Interviewer: The target is a bacterial Nudix hydrolase domain-containing protein.

Target sequence: MKDIFVDIVDDKDEVIYAIALPQVIENGLLKQIRMVKLFIKNYDKELLLCRNALAKKGDDLFDVPLTAIVHVGETYEEALHRTVLEVFGIDITELPYHALGKLSAEDGLDCFTEVFELTFNELPDFSQTKFNDFFWEKPLDIITQLAKTGEGEKALSVCLKHFYFDCVNSISC

Starting minibinder: MEELFSQLNLSLFLVMFGYLEAEVFPEIAGMVEELIEELDEDDEDDRKLIEVLRSGEVTDETVPLIRSRMQRWHNRVAAR

Structure prediction before any mutation:
């Protein structure tokens, strides 16, 4: 396999230099790479949840449909466009999507991550992925269930609370 | 611990999704050993994770399991 190169960023999400991905691990620089995540929402405002087919029964975790690494020289949006096309065969620029926001390790993620939402009212083609279980659920129901069971990826819970649970509607806010 | 957890979590993700291959397994195994050292064998949740981390070598088959159990552990500890 050819090595993937990534940009290394500082604590302000500004690019410092680029290196090959195996060297990121060797040099302890994983906190300084960039990622994208994608939520998919249908017209009923349910989010698509996925489960990894490789996990054993009882170890399954819910996750977002797409998580990907930003390659050297890409913007977050360019990485999203590339990966959505590669994985789902979809030209996302012709569909209704938007950035929800960027999160960091201070928010509880592993590195700088820009999170996007696509409105898409059908199940994407997951044949290029390792996922084989798919569920549409309302965001608040997902948040509630994950809080009780812990059956979600850490980043999923962080993203859901940040973008889909508005603390303005909570007295504890 | 949080930095070590994040480095290991992201490393396992990279292997799961085909960005990295078996040549990085020694580094991942080293991070697993470091994580075991930071966990508390007297804590029930930490003990359960330690048992998983000690039970097998790092392979293409175990990487998703290790990551899932680390994530479940983190979610439980955060909820306490």
């Amino acid at each position: 396999m050819k090595d993937i190169f990534v940009d290394i960023v500082d604590d302000k999400d500004e690019v410092i230099y680029a290196i090959a991905l195996p060297q990121v691990i060797e040099n302890g620089l994983l906190k300084q790479i960039r990622m994208v995540k994608l939520f998919i929402k249908n017209y009923d405002k349910e989010l698509l949840l996925c489960r990894n087919a490789l996990a054993k029964k009882g170890d399954d975790l819910f996750d977002v449909p797409l998580t990907a690494i930003v390659h050297v020289g890409e913007t977050y949006e360019e990485a999203l466009h590339r990966t959505v096309l590669e994985v789902f065969g979809i030209d996302i620029t012709e569909l209704p999507y938007h950035a929800l926001g960027k999160l960091s390790a201070e928010d509880g993620l592993d590195c700088f991550t820009e999170v996007f939402e696509l409105t898409f009212n059908e199940l994407p083609d997951f044949s290029q992925t390792k996922f084989n279980d798919f569920f549409w659920e309302k965001p608040l129901d997902i948040i509630t269930q994950l809080a009780k069971t812990g059956e979600g990826e850490k980043a999923l819970s962080v993203c859901l609370k940040h973008f889909y649970f508005d603390c303005v509607n909570s007295i504890s806010c | 611990m949080e930095e070590l957890f994040s480095q290991l979590n992201l490393s396992l993700f990279l292997v799961m999704f085909g960005y990295l291959e078996a040549e990085v397994f020694p580094e991942i195994a080293g991070m697993v050993e470091e994580l075991i050292e930071e966990l508390d064998e007297d804590d029930e949740d930490d003990r359960k994770l330690i048992e998983v981390l000690r039970s097998g070598e790092v392979t293409d088959e175990t990487v998703p399991l290790i990551r899932s159990r680390m994530q479940r552990w983190h979610n439980r500890v955060a909820a306490r």

Designer: All structures and binding effects here come from computation rather than measurement.

Interviewer: What does Gln71→Asn do in the binder's fourth helix?

Designer: It is expected to help. Like glutamine, asparagine rests against the target's Leu61 and Glu153 and hydrogen-bonds to its Lys154 backbone. The shorter side chain may let neighbours settle differently: binder Asn9 gains a hydrogen bond to target Glu153, while binder Arg67 switches its salt bridge from there to target Asp63. This variant becomes the template.

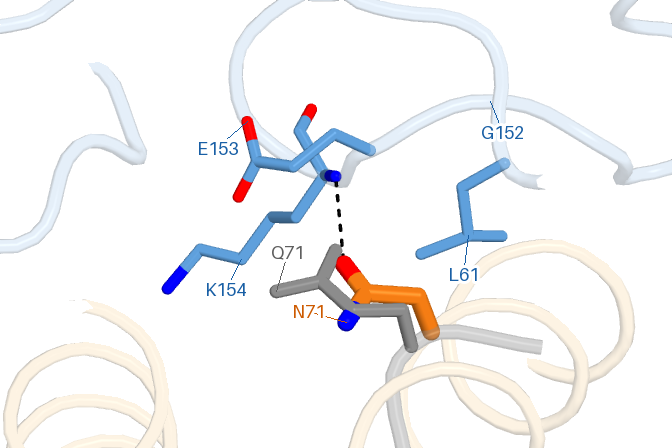
Gln71→Asn beside target Leu61, Glu153 and Lys154, with the old side chain gray, the new one orange and target residues blue. Here and below, any dashes link polar atoms that lie close in one sampled model; only those that persist from model to model count as bonds in the text.

Interviewer: And His74→Tyr, in the same helix?

Designer: Predicted binding stays about level. Either ring lies against the target's Lys154, so tyrosine seems to add little, and binder Arg72 loses a salt bridge to target Asp60. The template keeps histidine.

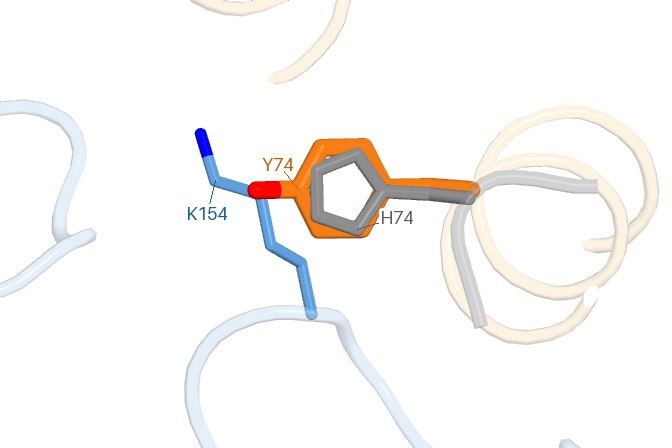
His74→Tyr beside target Lys154.

Interviewer: What about Glu21→Asp, in the loop after the first helix?

Designer: That is expected to hurt badly, and the binder no longer has a reliable placement. Its Glu21 has no steady target contact in the template and the charge is unchanged, so the contacts don't explain this. We keep glutamate.

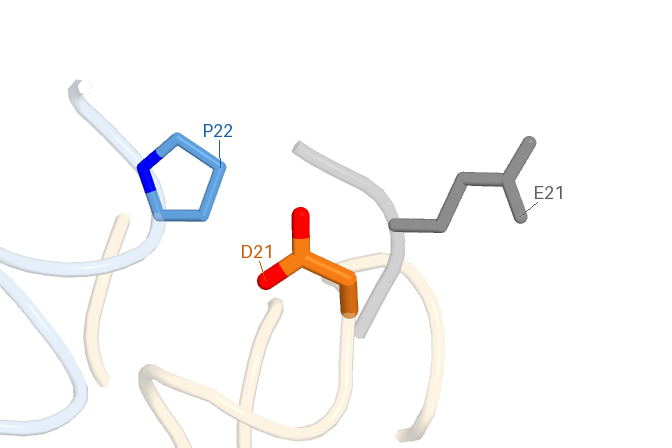
Glu21→Asp near target Pro22, with the variant laid onto the template's pose.

Interviewer: How does Leu20→Val + Leu65→His fare?

Designer: The pair is expected to help, and both are carried forward. In the loop, valine keeps leucine's contacts with target Leu21 and Ile25 and adds Pro22. In the fourth helix, Leu65 has no steady partner, whereas histidine meets the target's Lys56 and hydrogen-bonds to its Asp59. A small hydrophobic residue plausibly suits the first patch and a polar ring the charged loop, but neither can take the credit alone.

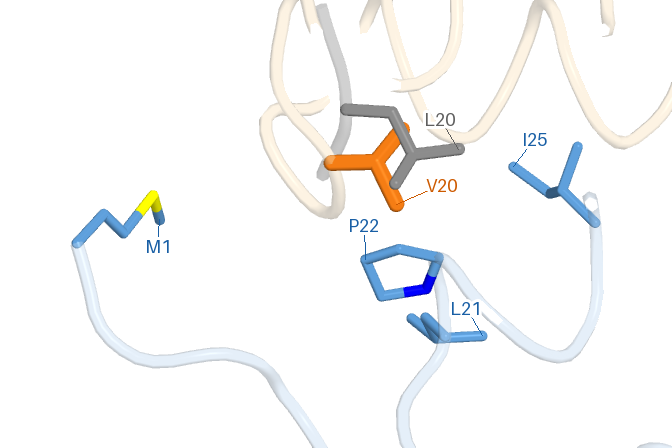
Leu20→Val among target Met1, Leu21, Pro22 and Ile25.

Interviewer: Next comes Phe13→Ala + Ser68→Leu.

Designer: This is expected to hurt a great deal. The binder's Phe13, in the first helix, covers target Met35, Thr67 and Ile69, and alanine reaches none of them. Leucine at 68 touches target Leu61 but cannot make serine's hydrogen bond to the target's Asp59 backbone. Either loss could matter, and the template stands.

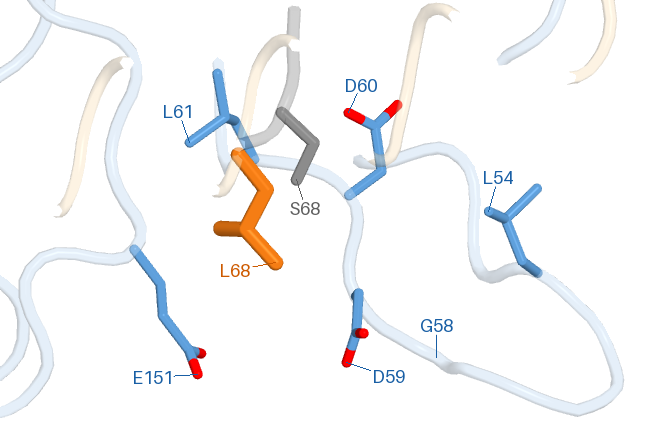
Ser68→Leu near target Asp59, Asp60 and Leu61.

Interviewer: What happens with Asn9→Ser + Leu12→Met + Glu44→Pro?

Designer: They are expected to hurt severely, so none is kept. The binder shifts position, and serine lacks Asn9's hydrogen bonds to target Asp110 and Glu153. Methionine, replacing a leucine with no steady contact, finds target Pro22. Position 44 stays off the interface, though proline could disrupt the third helix. The cause isn't isolated.

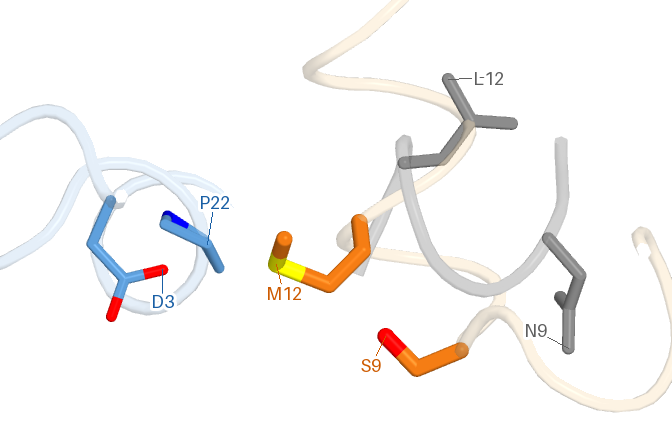
Asn9→Ser and Leu12→Met with target Asp3 and Pro22, the old binder laid onto the new pose.

Interviewer: And Glu2→Asp + Gln7→Glu, early in the first helix?

Designer: Again, the mutations are expected to hurt badly, and the template is unchanged. Aspartate loses Glu2's salt bridge to target Lys154. Gln7 sits against the target's Gly28 and Leu30 and hydrogen-bonds to the latter's backbone, while glutamate only grazes them. Glutamate normally cannot donate a hydrogen bond, which may be part of the cost.

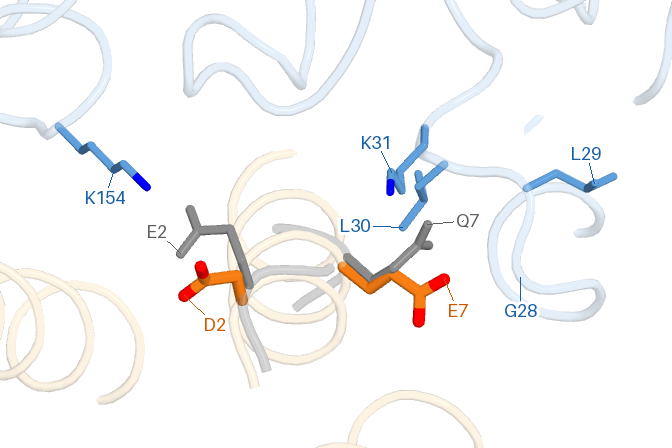
Gln7→Glu and Glu2→Asp with target Gly28, Leu30 and Lys154.

Interviewer: The binder's Glu23, in the second helix, sits near the target's Asp3, a like charge. What does Glu23→Ile do?

Designer: It is expected to hurt greatly, leaving no dependable model of the complex. Glutamate also touches target Pro22, and removing the apparent repulsion brings no reward. The contacts offer no clear reason, and Glu23 stays.

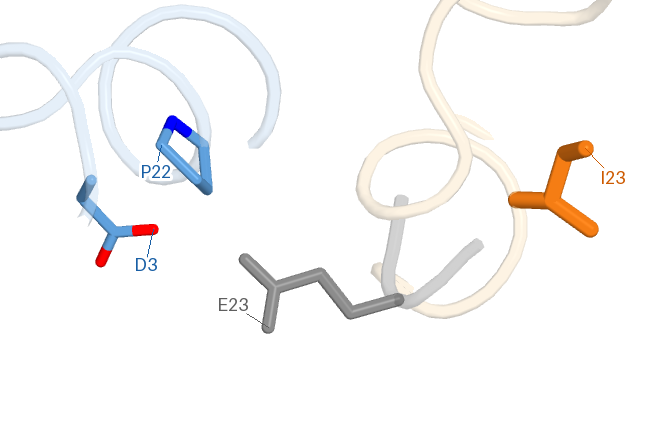
Glu23→Ile near target Asp3 and Pro22, with the variant laid onto the template's pose.

Interviewer: How about Glu21→Asp + Arg67→Tyr + His74→Tyr?

Designer: Together they make little predicted difference, so none is adopted. Tyr67 trades arginine's salt bridge, in this template with target Glu153, for packing against target Leu61. Binder position 74 still meets target Lys154, and either acid at 21 touches target Met1. The earlier penalty for Glu21→Asp therefore seems to depend on context.

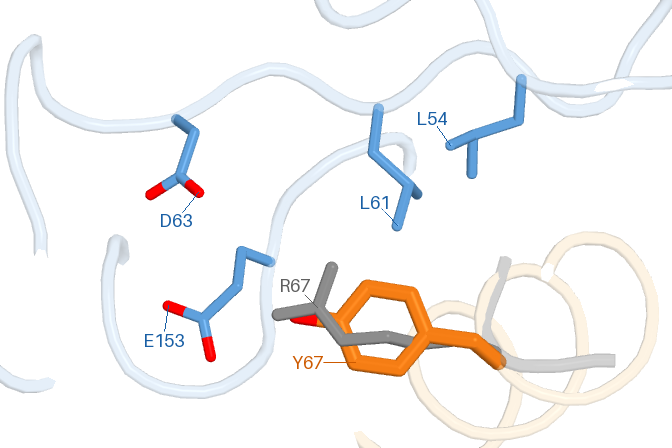
Arg67→Tyr among target Leu54, Leu61, Asp63 and Glu153.

Interviewer: What if position 71 shrinks further, with Asn71→Ser?

Designer: The expected effect is roughly neutral, and asparagine stays. Serine preserves the contacts with the target's Leu61 and Glu153 and the hydrogen bond to its Lys154 backbone, although some polar links elsewhere disappear. A large side chain appears unnecessary here.

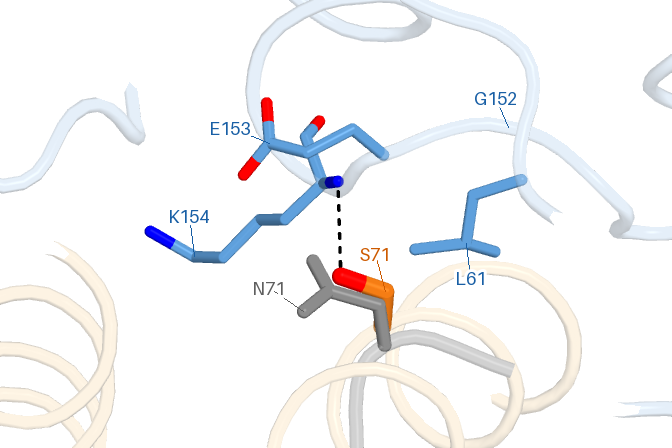
Asn71→Ser beside target Leu61, Glu153 and Lys154.

Interviewer: And Leu4→Ile + Asn9→Ser + Glu27→Thr?

Designer: No real change is predicted, and the template holds. Neither residue at binder position 4 steadily touches the target. In the second helix, threonine removes a like charge beside target Glu26 and adds contact with target Ile25, while serine again forfeits Asn9's hydrogen bonds. These effects may cancel, but serine at 9 is evidently tolerable in some settings.

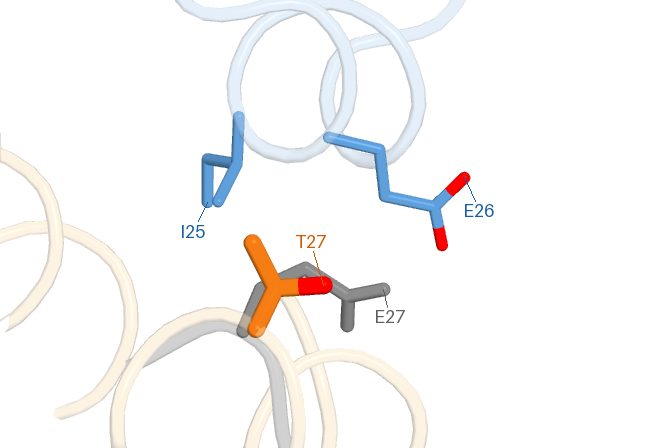
Glu27→Thr beside target Ile25 and Glu26.

Interviewer: What comes of Glu27→Thr + Arg67→Tyr + Asn71→Ala?

Designer: This combination is expected to help and becomes the template. Threonine again lies against target Ile25 and Glu26 without the repulsion. Tyrosine and alanine both contact target Leu61, giving up arginine's salt bridge to target Glu153 and asparagine's hydrogen bond to the target's Lys154 backbone. Nonpolar packing around that leucine may be worth more than those polar links. Still, the first two mutations appeared in neutral variants and alanine is never tested alone, so the credit belongs to the set.

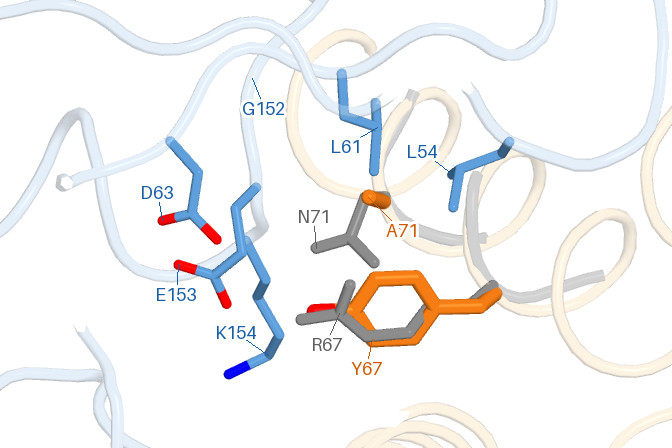
Asn71→Ala and Arg67→Tyr around target Leu61, Glu153 and Lys154.

Interviewer: Back in the first helix, what of Phe5→Tyr + Ser6→Gly + Asn9→Leu?

Designer: Those are expected to hurt, and are dropped. Binder positions 5 and 9 still touch target Lys154, but neither glycine nor leucine keeps its predecessor's hydrogen bond to target Asp110. That acid probably prefers polar partners, and glycine may also loosen the helix.

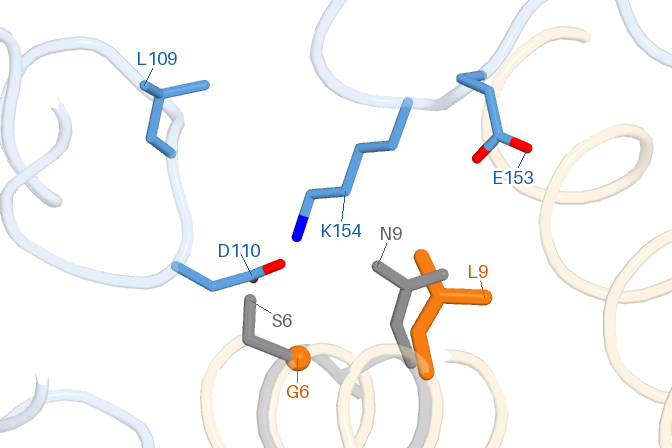
Ser6→Gly and Asn9→Leu near target Asp110, Glu153 and Lys154.

Interviewer: How does Ser11→Lys + Glu23→Tyr + Pro64→Met turn out?

Designer: It is expected to hurt heavily, with no trustworthy binding arrangement left, so we keep the template. There, binder Ser11 skims target Ile25 and Leu30, Glu23 touches target Pro22, and Pro64 rests on target Leu54 and Ala55. Every replacement is bulkier, and this echoes the earlier substitution at 23, but any of them could be responsible.

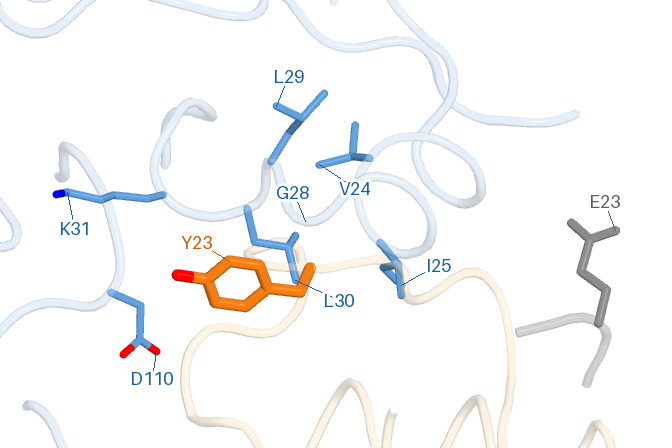
Glu23→Tyr with target Val24, Ile25 and Leu30, the variant laid onto the template's pose.

Interviewer: What about Phe13→Gly + Val24→Gln?

Designer: The pair is expected to hurt and isn't kept. Glycine abandons the ring's contacts with target Met35 and Thr67. In the second helix, valine lies against target Pro22 and Ile25, while glutamine merely brushes target Met1. The likely cost is lost hydrophobic packing, at either site or both.

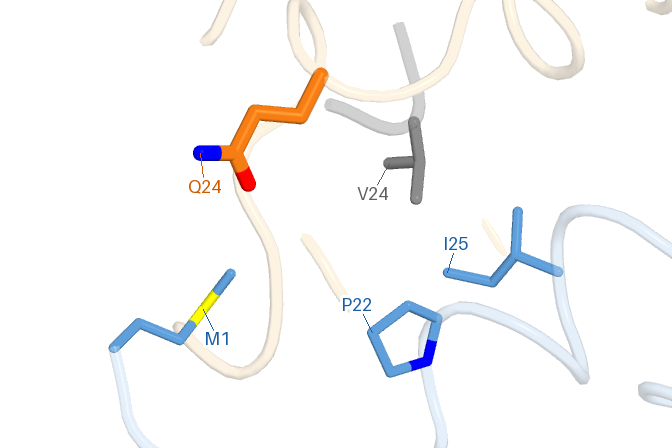
Val24→Gln near target Met1, Pro22 and Ile25.

Interviewer: And Phe5→Trp + Ser6→Gly + His65→Asn?

Designer: These too are expected to hurt. Tryptophan retains phenylalanine's contact with target Lys154, but glycine again loses the hydrogen bond to target Asp110. Asparagine keeps histidine's hydrogen bond to target Asp59, yet loses its packing there and against target Lys56. Their separate contributions are unknown, and the template remains.

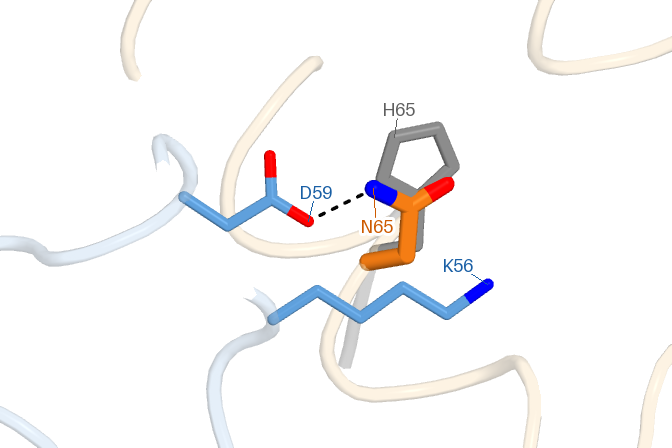
His65→Asn beside target Lys56 and Asp59.

Interviewer: Which design comes out best overall?

Designer: The one carrying Leu20→Val + Glu27→Thr + Leu65→His + Arg67→Tyr + Gln71→Ala relative to the start. It is predicted to bind far better, with a confidently modelled interface.

Final sequence: MEELFSQLNLSLFLVMFGYVEAEVFPTIAGMVEELIEELDEDDEDDRKLIEVLRSGEVTDETVPHIYSRMARWHNRVAAR

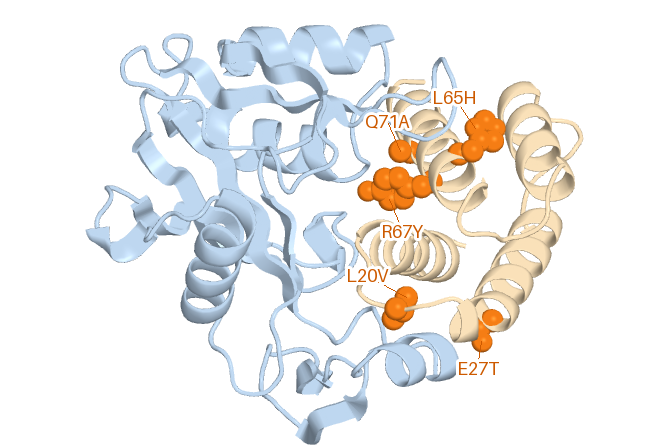
The final complex, with the target pale blue, the binder pale orange and side chains that differ from the start as orange spheres.

Interviewer: So what does this target want from a binder?

Designer: The predictions favor a hydrophobic face with polar anchors around it. The binder's Leu10, Phe13, Leu14, Tyr19, Val20 and Val24 cover target residues including Leu21, Pro22, Ile25, Leu30, Met35 and Ile69. Alongside, binder Ser6 and Asn9 hydrogen-bond to target Asp110, Gln7 bonds to the target backbone at Gly28 and Leu30, and uncharged Thr27 sits by target Glu26.

In the binder's fourth helix, they favor Tyr67 with a small residue at 71 against target Leu61. Polar His65 and Ser68 and positively charged Arg69 and Arg72 engage the target loop around Asp59, though those arginines are never varied.

The models argue against stripping the ring from binder position 13, putting glycine at 6, making 7 acidic or 24 polar, placing leucine at 68 or proline in the third helix, and swapping Glu23 for a bulky hydrophobic residue. Only the last warning has support from a single mutation, and the rest are inferred from combinations.